The target is a putative replication termination protein from Jenstvirus jenst.

Target sequence: MMKRNNRERNFLTKQRAFLKVYLITKIKKGRSYGLQLARELADEFIRDGFVPTSAEVYRSLDELVEQGIVSRHTQLQEGTEKKPIIIYKISDLHRADSYLQLVQQDLKRSQRLIEKALKDNFHK

Starting nanobody, with both chains numbered sequentially: QVQLQESGGGLVQAGSSLRLACAATGSIDSIIKMGWYRQAPGKQRGMVAIIYDDGDTDYADSVKGRFTISRDNAKNTVYLQMNSLKPEDTATYYCHAVVEVIISGLSLPADYWGQGTQVTVSS

In silico complex, binder last:
Amino acid sequence: MMKRNNRERNFLTKQRAFLKVYLITKIKKGRSYGLQLARELADEFIRDGFVPTSAEVYRSLDELVEQGIVSRHTQLQEGTEKKPIIIYKISDLHRADSYLQLVQQDLKRSQRLIEKALKDNFHK
Amino acid sequence: QVQLQESGGGLVQAGSSLRLACAATGSIDSIIKMGWYRQAPGKQRGMVAIIYDDGDTDYADSVKGRFTISRDNAKNTVYLQMNSLKPEDTATYYCHAVVEVIISGLSLPADYWGQGTQVTVSS
């Protein structure tokens, strides 16, 4: 059930887009496993209060697959048990780069808004 | 090893309802998401509904408002309530789960599929 009331959201940053930028960038650098991606992001950003859940990471990966930016593959892991491990790869570098450019502009706009709010309201 | 057991398919008339169930059993550390996909003859397998471990859901546009996915965490079972069925809903419905597995001390995502259950909707 989706609640309409998110008016108390005090977070101006686009969390979904922020997460997707990191997912695309890590996948471009060879990080292929969604749970590993989730753990790395949680460790990196826990001090800033950004701890994406596994559900949020996988939902974002599903959206990137739907957008044609990332492809999802199942690979049988070598060993005593051939488990069907999910890996992610960039499907279209041009779409990935275009998405990153759009989000960069949005992030810069958010940065300016946050900086202005801090300057205007919390300075002596 | 993880097994997915589907049930609830069948032949029904248009406008009828069906409820599919899929139980996950085996060596499960945690289920990240479960869902239903369907494949009609000559078509690619497509997403129908997904439920994530935080309870959030997603649906294909063609089934929104008619189908509802739900989960019983205690039984590792998901259900697909299919209302107002149409002939174009005719397909083999496959249960899908993404689970955490441990390999050499690493936690990795694995996906598993059921063998499918047939849903046929006649005019």
């Amino acid at each position: 059930m989706m609640k309409r009331n998110n008016r108390e959201r005090n977070f101006l940053t686009k969390q979904r887009a922020f997460l997707k930028v990191y997912l695309i960038t890590k996948i471009k650098k060879g990080r292929s496993y969604g749970l590993q991606l989730a753990r790395e992001l949680a460790d990196e950003f826990i001090r800033d209060g950004f701890v994406p859940t596994s559900a949020e990471v996988y939902r974002s990966l599903d959206e990137l697959v739907e957008q044609g930016i990332v492809s999802r593959h199942t690979q049988l892991q070598e060993g005593t048990e051939k488990k069907p491990i999910i890996i992610y790869k960039i499907s279209d570098l041009h779409r990935a780069d275009s998405y990153l450019q759009l989000v960069q502009q949005d992030l810069k706009r958010s940065q300016r808004l946050i900086e202005k709010a801090l300057k205007d309201n919390f300075h002596k | 090893q993880v097994q997915l057991q589907e049930s609830g398919g069948g032949l029904v008339q248009a406008g009828s309802s069906l409820r599919l169930a899929c139980a996950a059993t085996g060596s499960i550390d945690s289920i990240i998401k479960m869902g239903w996909y369907r494949q009609a003859p000559g078509k690619q397998r497509g997403m129908v509904a997904i439920i994530y471990d935080d309870g959030d859901t997603d649906y294909a546009d063609s089934v929104k408002g008619r189908f509802t996915i739900s989960r019983d965490n205690a039984k590792n079972t998901v259900y697909l309530q299919m209302n107002s069925l149409k002939p174009e809903d005719t397909a083999t419905y496959y249960c899908h789960a993404v689970v955490e597995v441990i390999i050499s001390g690493l936690s990795l995502p694995a996906d598993y599929w059921g063998q499918g259950t047939q849903v046929t909707v006649s005019s």

All structures, and all judgements of whether binding rises, falls or holds, are computed rather than measured.

## Round 1: S107→E

Problem: Would S107→E, in the binder's CDR3 loop, be preferred over the starting design?

Solution: No; neither is predicted to bind better. Serine only grazes target L35 and R39, while glutamate forms a salt bridge with R39. The attraction may merely repay the cost of stripping water from both charges. Serine stays.

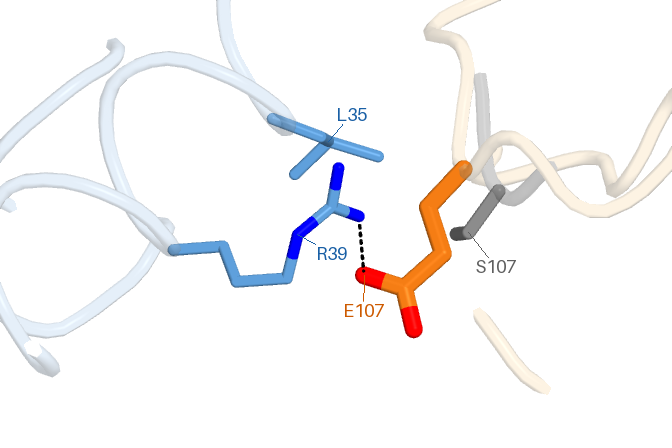
S107→E beside target L35 and R39, with the old side chain gray, the new one orange and target residues blue. Throughout, dashed lines are the polar contacts of just the one model drawn; some don't hold up in repeat predictions, and the text doesn't count them.

## Round 2: D111→E

Problem: How does D111→E in CDR3 affect the bound state?

Solution: It is predicted to be stabilised. Both acids hydrogen-bond to target T74, rest against T74 and I86, and pair backbones with P84. The salt bridge to target R72 disappears, as does binder A110's contact with P84, so the contacts do not explain the gain. This variant becomes the working design.

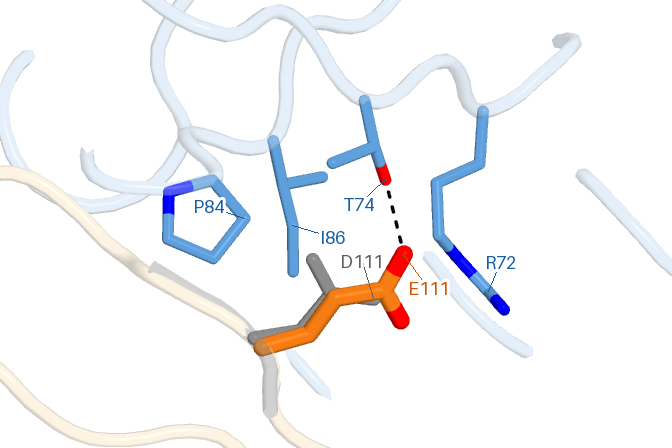
D111→E with target R72, T74, P84 and I86.

## Round 3: Y52→E

Problem: True or false: Y52→E in CDR2 binds less tightly than the working design.

Solution: True, predicted binding is far weaker. Tyrosine lies against target A55 and R59 and hydrogen-bonds to D62. The variant cannot be placed reliably, so lost packing and repulsion from D62 are only possible causes. Tyrosine stays.

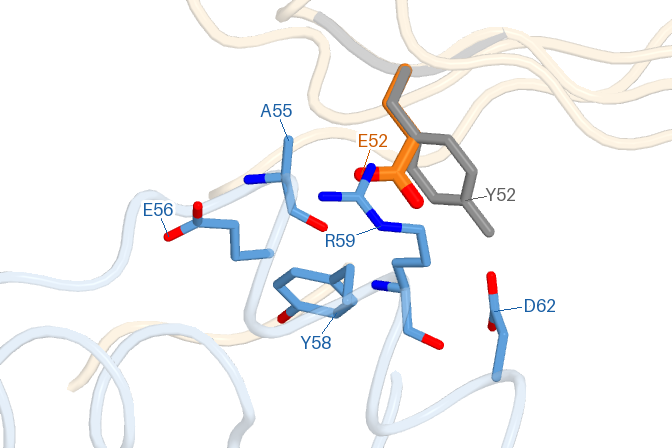
Y52→E laid onto the earlier design's pose, with target A55, E56, Y58, R59 and D62.

## Round 4: E111→K

Problem: Is E111→K in CDR3 enhancing, neutral or detrimental for affinity?

Solution: Strongly detrimental, by prediction. Glutamate engages target T74, P84 and I86, whereas lysine yields no trustworthy model of the complex. A positive charge plausibly sits badly near target R72. Glutamate is kept.

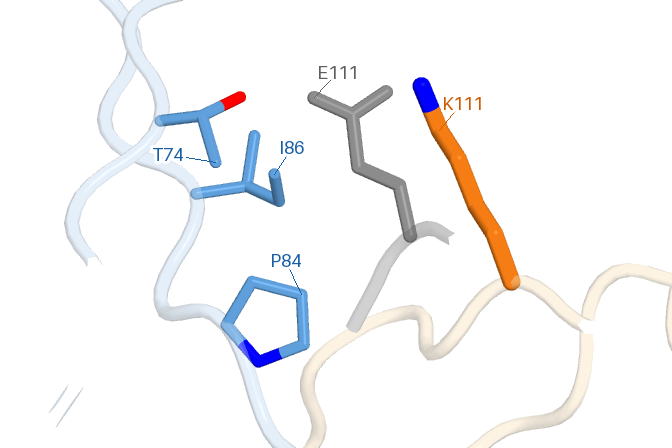
E111→K with target T74, P84 and I86.

## Round 5: I32→L

Problem: Would I32→L in CDR1 engage the target better than the working design?

Solution: No; predicted binding is about equal. Both side chains nestle against target L35 and Y58, suggesting that this hydrophobic patch accepts either shape. A new hydrogen bond from binder D53 to target S54 brings no evident advantage. Isoleucine stays.

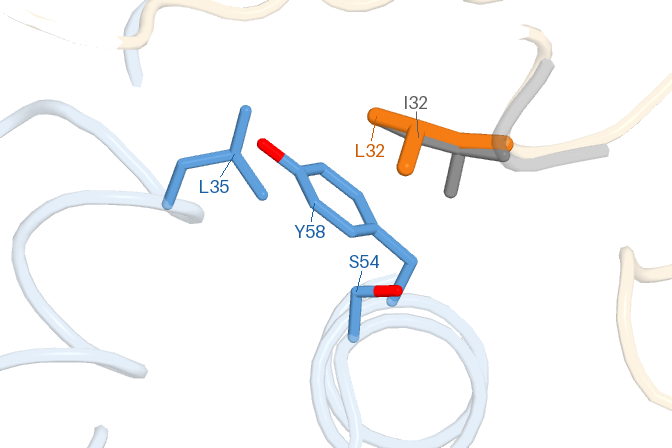
I32→L with target L35, S54 and Y58.

## Round 6: Y52→S

Problem: What does Y52→S in CDR2 do to the bound state?

Solution: The modelled complex is destabilised. Serine only brushes target A55 and R59 and loses the hydrogen bond to D62. It keeps a hydroxyl but apparently lacks the reach and surface of tyrosine's ring. The substitution is dropped.

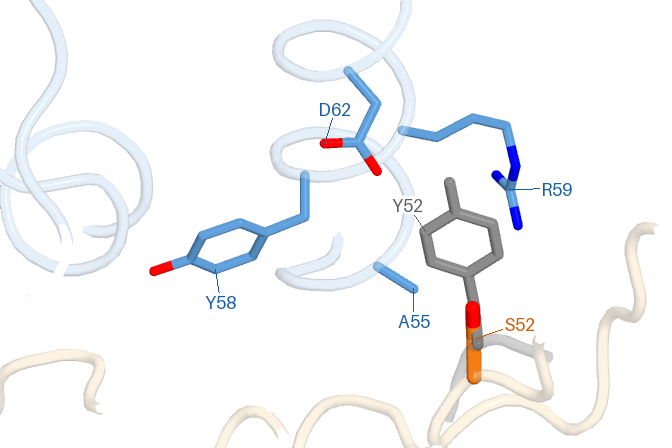
Y52→S with target A55, Y58, R59 and D62.

## Round 7: P109→A

Problem: True or false: P109→A in CDR3 weakens binding.

Solution: False; it is predicted to bind more tightly. Alanine gives up proline's contact with target L35 but keeps the one with Y58 and the backbone hydrogen bond to I86. Binder S107 gains a backbone hydrogen bond to target Q36. Removing proline's rigid ring may let the loop settle more comfortably. A109 joins E111 in the working design.

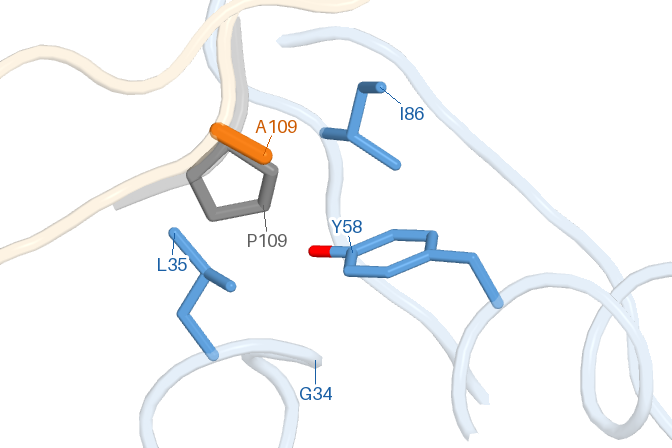
P109→A with target G34, L35, Y58 and I86.

## Round 8: Y52→E

Problem: With A109 in place, how would you classify the effect of Y52→E on affinity?

Solution: Strongly detrimental, the prediction says again. Glutamate forms a salt bridge with target R59, but tyrosine's packing against A55, Y58 and R59 and its hydrogen bond to D62 vanish. Binder D54 and S107 also lose hold of target A55 and Q36, respectively. A charge pair seems a poor exchange for the ring, and tyrosine stays.

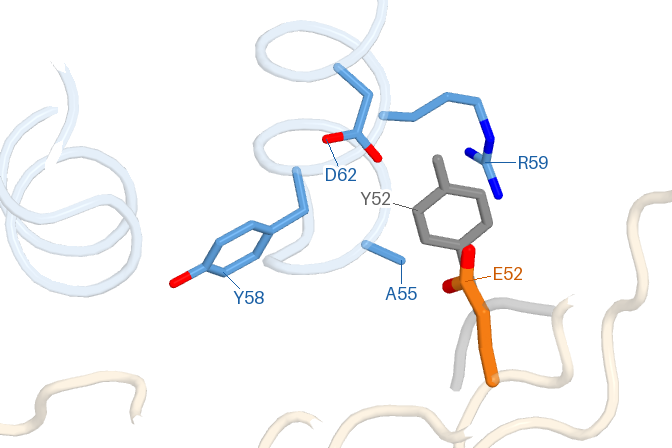
Y52→E with target A55, Y58, R59 and D62.

## Round 9: L108→V

Problem: Would L108→V in CDR3 be preferred over the working design?

Solution: No, the working design is expected to bind better. Both residues touch target Y33 and I85, though binder S107 loses its bond to target Q36. The shorter, β-branched valine may fit less snugly, but the contacts leave the cause uncertain. Leucine remains.

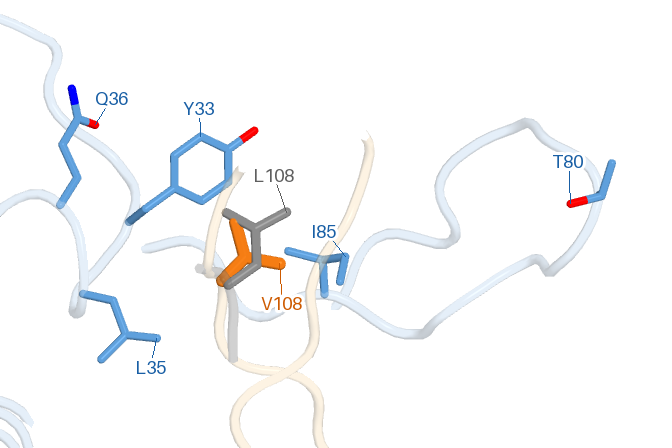
L108→V with target Y33, L35, Q36, T80 and I85.

## Round 10: Y52→D

Problem: How would you characterise the impact of Y52→D in CDR2 on the bound state?

Solution: It is computed to be destabilised. Aspartate touches target A55 and forms a salt bridge with R59, but lacks tyrosine's contacts with Y58 and D62. Binder D54 gains a hydrogen bond to target T53, while the bond to target Q36 goes. Again, charge appears unable to replace aromatic packing, so tyrosine is kept.

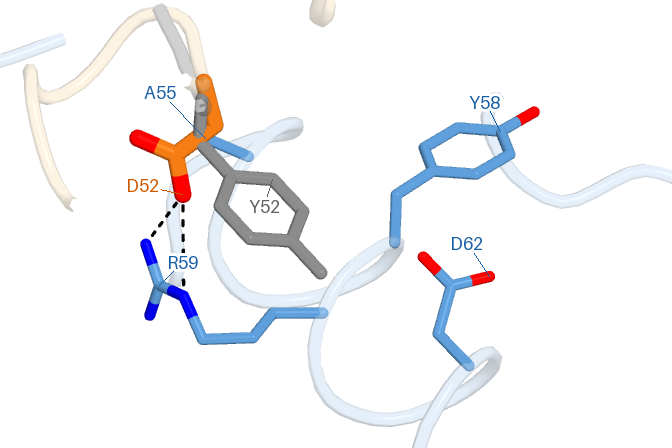
Y52→D with target A55, Y58, R59 and D62.

## Round 11: E100→K

Problem: True or false: E100→K in CDR3 loosens the binder's grip.

Solution: False; predicted binding is roughly equal. Either residue leans on target L35, probably through its hydrocarbon stem, which would make the charge unimportant. Binder S107's bond to target Q36 disappears here too, so that loss alone is a weak explanation for other setbacks. Glutamate stays.

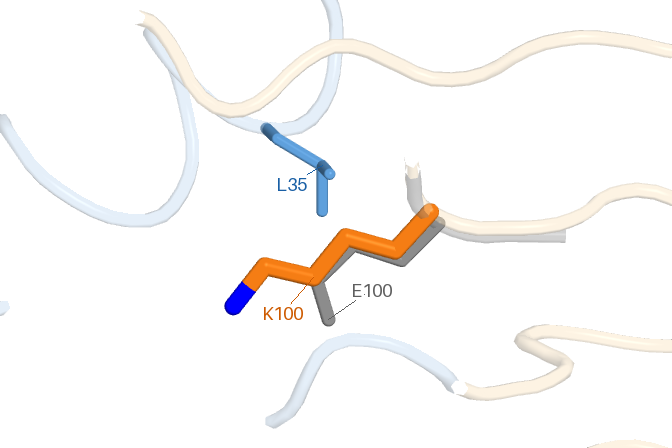
E100→K with target L35.

## Round 12: Y112→H

Problem: Classify Y112→H in CDR3: enhancing, neutral or detrimental?

Solution: Detrimental to predicted affinity. Tyrosine rests on target P84, whereas histidine makes no lasting contact, and the bond to target Q36 is lost. Aromatic rings often pack well against proline, and the smaller, more polar histidine may do so less well. Tyrosine remains.

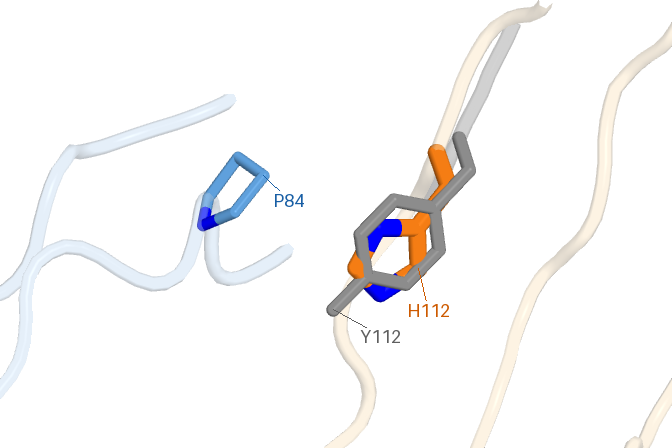
Y112→H with target P84.

## Round 13: Y52→R

Problem: Would Y52→R in CDR2 be favored for engaging the target?

Solution: No, the working design is predicted to bind better. Arginine keeps contact with target A55 and R59 and forms a salt bridge with D62, but contacts with target Y58 and Q36 are lost. Its positive charge also lies close to R59, which may offset the new attraction. Tyrosine stays.

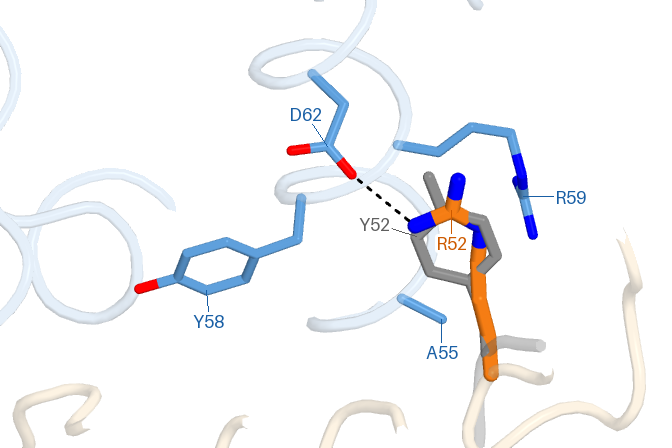
Y52→R with target A55, Y58, R59 and D62.

## Round 14: D56→I

Problem: How does the bound state respond to D56→I in CDR2?

Solution: Its computed stability is essentially unaltered. Isoleucine forfeits aspartate's salt bridge with target R59 but still lies against that residue. The charge pair therefore looks dispensable, or is balanced by nonpolar contact. Aspartate is retained.

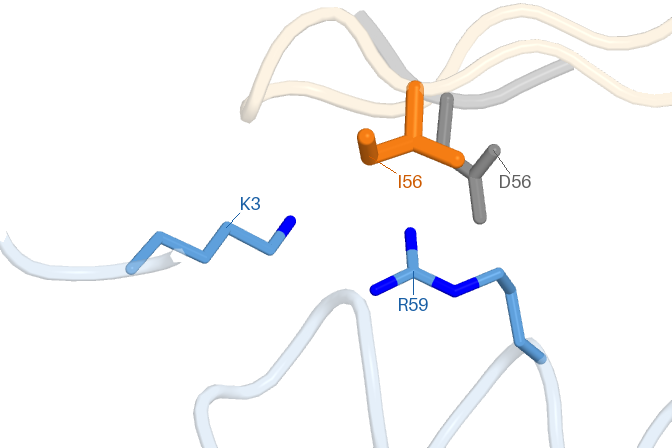
D56→I with target K3 and R59.

## Round 15: I32→L

Problem: True or false: with A109 present, I32→L in CDR1 weakens binding.

Solution: False; modelled binding is again about the same. Leucine preserves the contacts with target L35 and Y58, reinforcing the idea that either hydrophobic isomer suits them. The working design is unchanged.

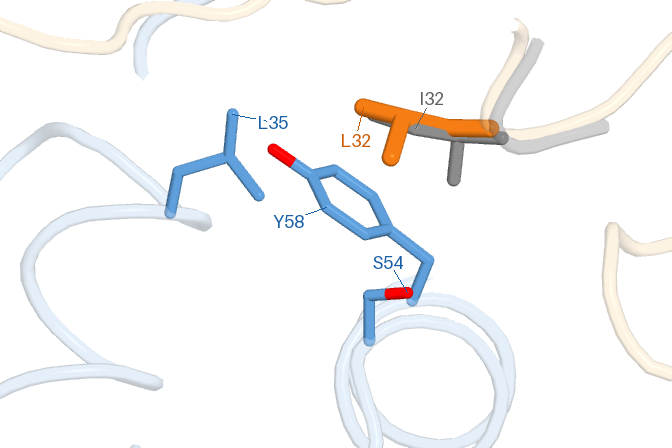
I32→L with target L35, S54 and Y58.

## Round 16: D54→F

Problem: Is D54→F in CDR2 enhancing, neutral or detrimental?

Solution: Detrimental to computed affinity. Phenylalanine meets target T53 instead of A55. Binder D58 gains packing and a salt bridge with target R59, and binder A109 reaches target L35. However, binder Y52 loses target Y58 and D62, and the bond to target Q36 goes. The bulky ring may unseat Y52 at a cost the gains cannot cover. Aspartate stays.

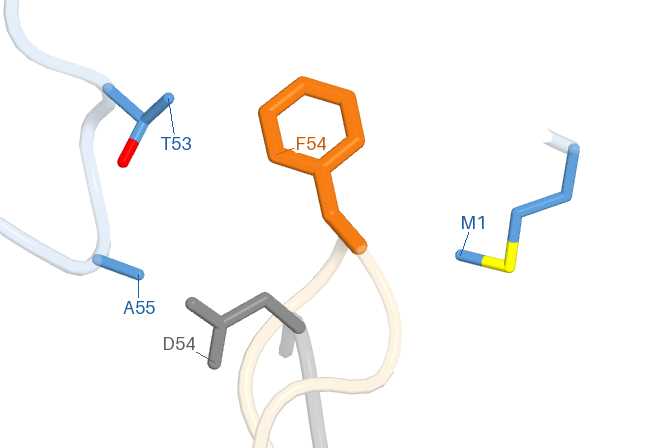
D54→F with target M1, T53 and A55.

## Round 17: D58→L

Problem: Would D58→L in CDR2 be preferred over the working design?

Solution: Yes, it is predicted to bind better. Aspartate sits near another negative charge, target E66, whereas leucine settles against target D62 and E63. Binder I50 now touches target D62, and binder framework residue M47 touches E66.

Relieving the repulsion plausibly lets this face close onto the acidic helix. The gain comes even though binder V101, A109 and Y112 lose contact with target K83, Y58 and P84, respectively. Leucine is carried forward.

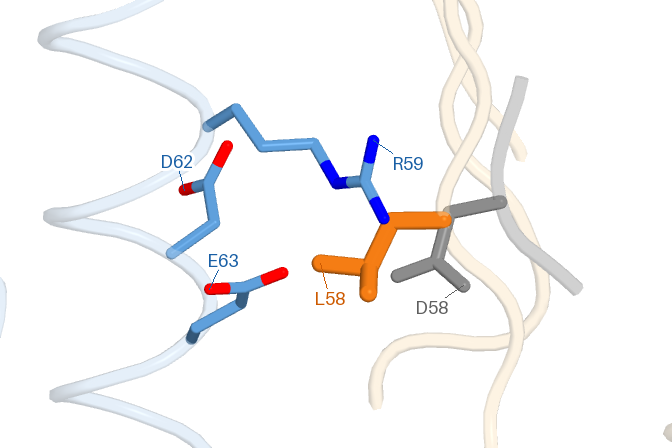
D58→L with target R59, D62 and E63.

## What the predictions favor

The best design carries D58→L/P109→A/D111→E. It is predicted to bind far better than the start, and its interface is modelled with confidence.

Final sequence: QVQLQESGGGLVQAGSSLRLACAATGSIDSIIKMGWYRQAPGKQRGMVAIIYDDGDTLYADSVKGRFTISRDNAKNTVYLQMNSLKPEDTATYYCHAVVEVIISGLSLAAEYWGQGTQVTVSS

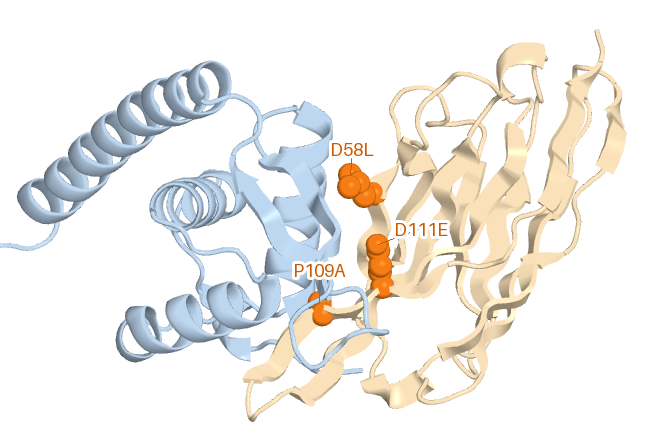
The final complex, with the target pale blue, the binder pale orange and the side chains of D58→L/P109→A/D111→E as orange spheres.

Along the target's helical surface, the predictions favor tyrosine at binder position 52, its ring against target Y58 and R59 and a hydrogen bond to D62. They prefer leucine to aspartate at binder position 58, facing the target's acids. Binder K33 also pairs with target D62, though its importance is untested.

Along the target's strands and nearby loops, they favor leucine at binder position 108 against target Y33 and I85, alanine at 109 and glutamate at 111. The latter two pair backbones with target I86 and P84, respectively. In the final model, E111 also hydrogen-bonds to target T74 and forms a salt bridge with R72.

The binder tolerates leucine at 32, lysine at 100 and isoleucine at 56. The predictions advise against small or charged residues at 52, phenylalanine at 54, valine at 108, lysine at 111 and, at least before L58 is added, histidine at 112. Overall, they favor keeping close packing and separating like charges over simply adding salt bridges.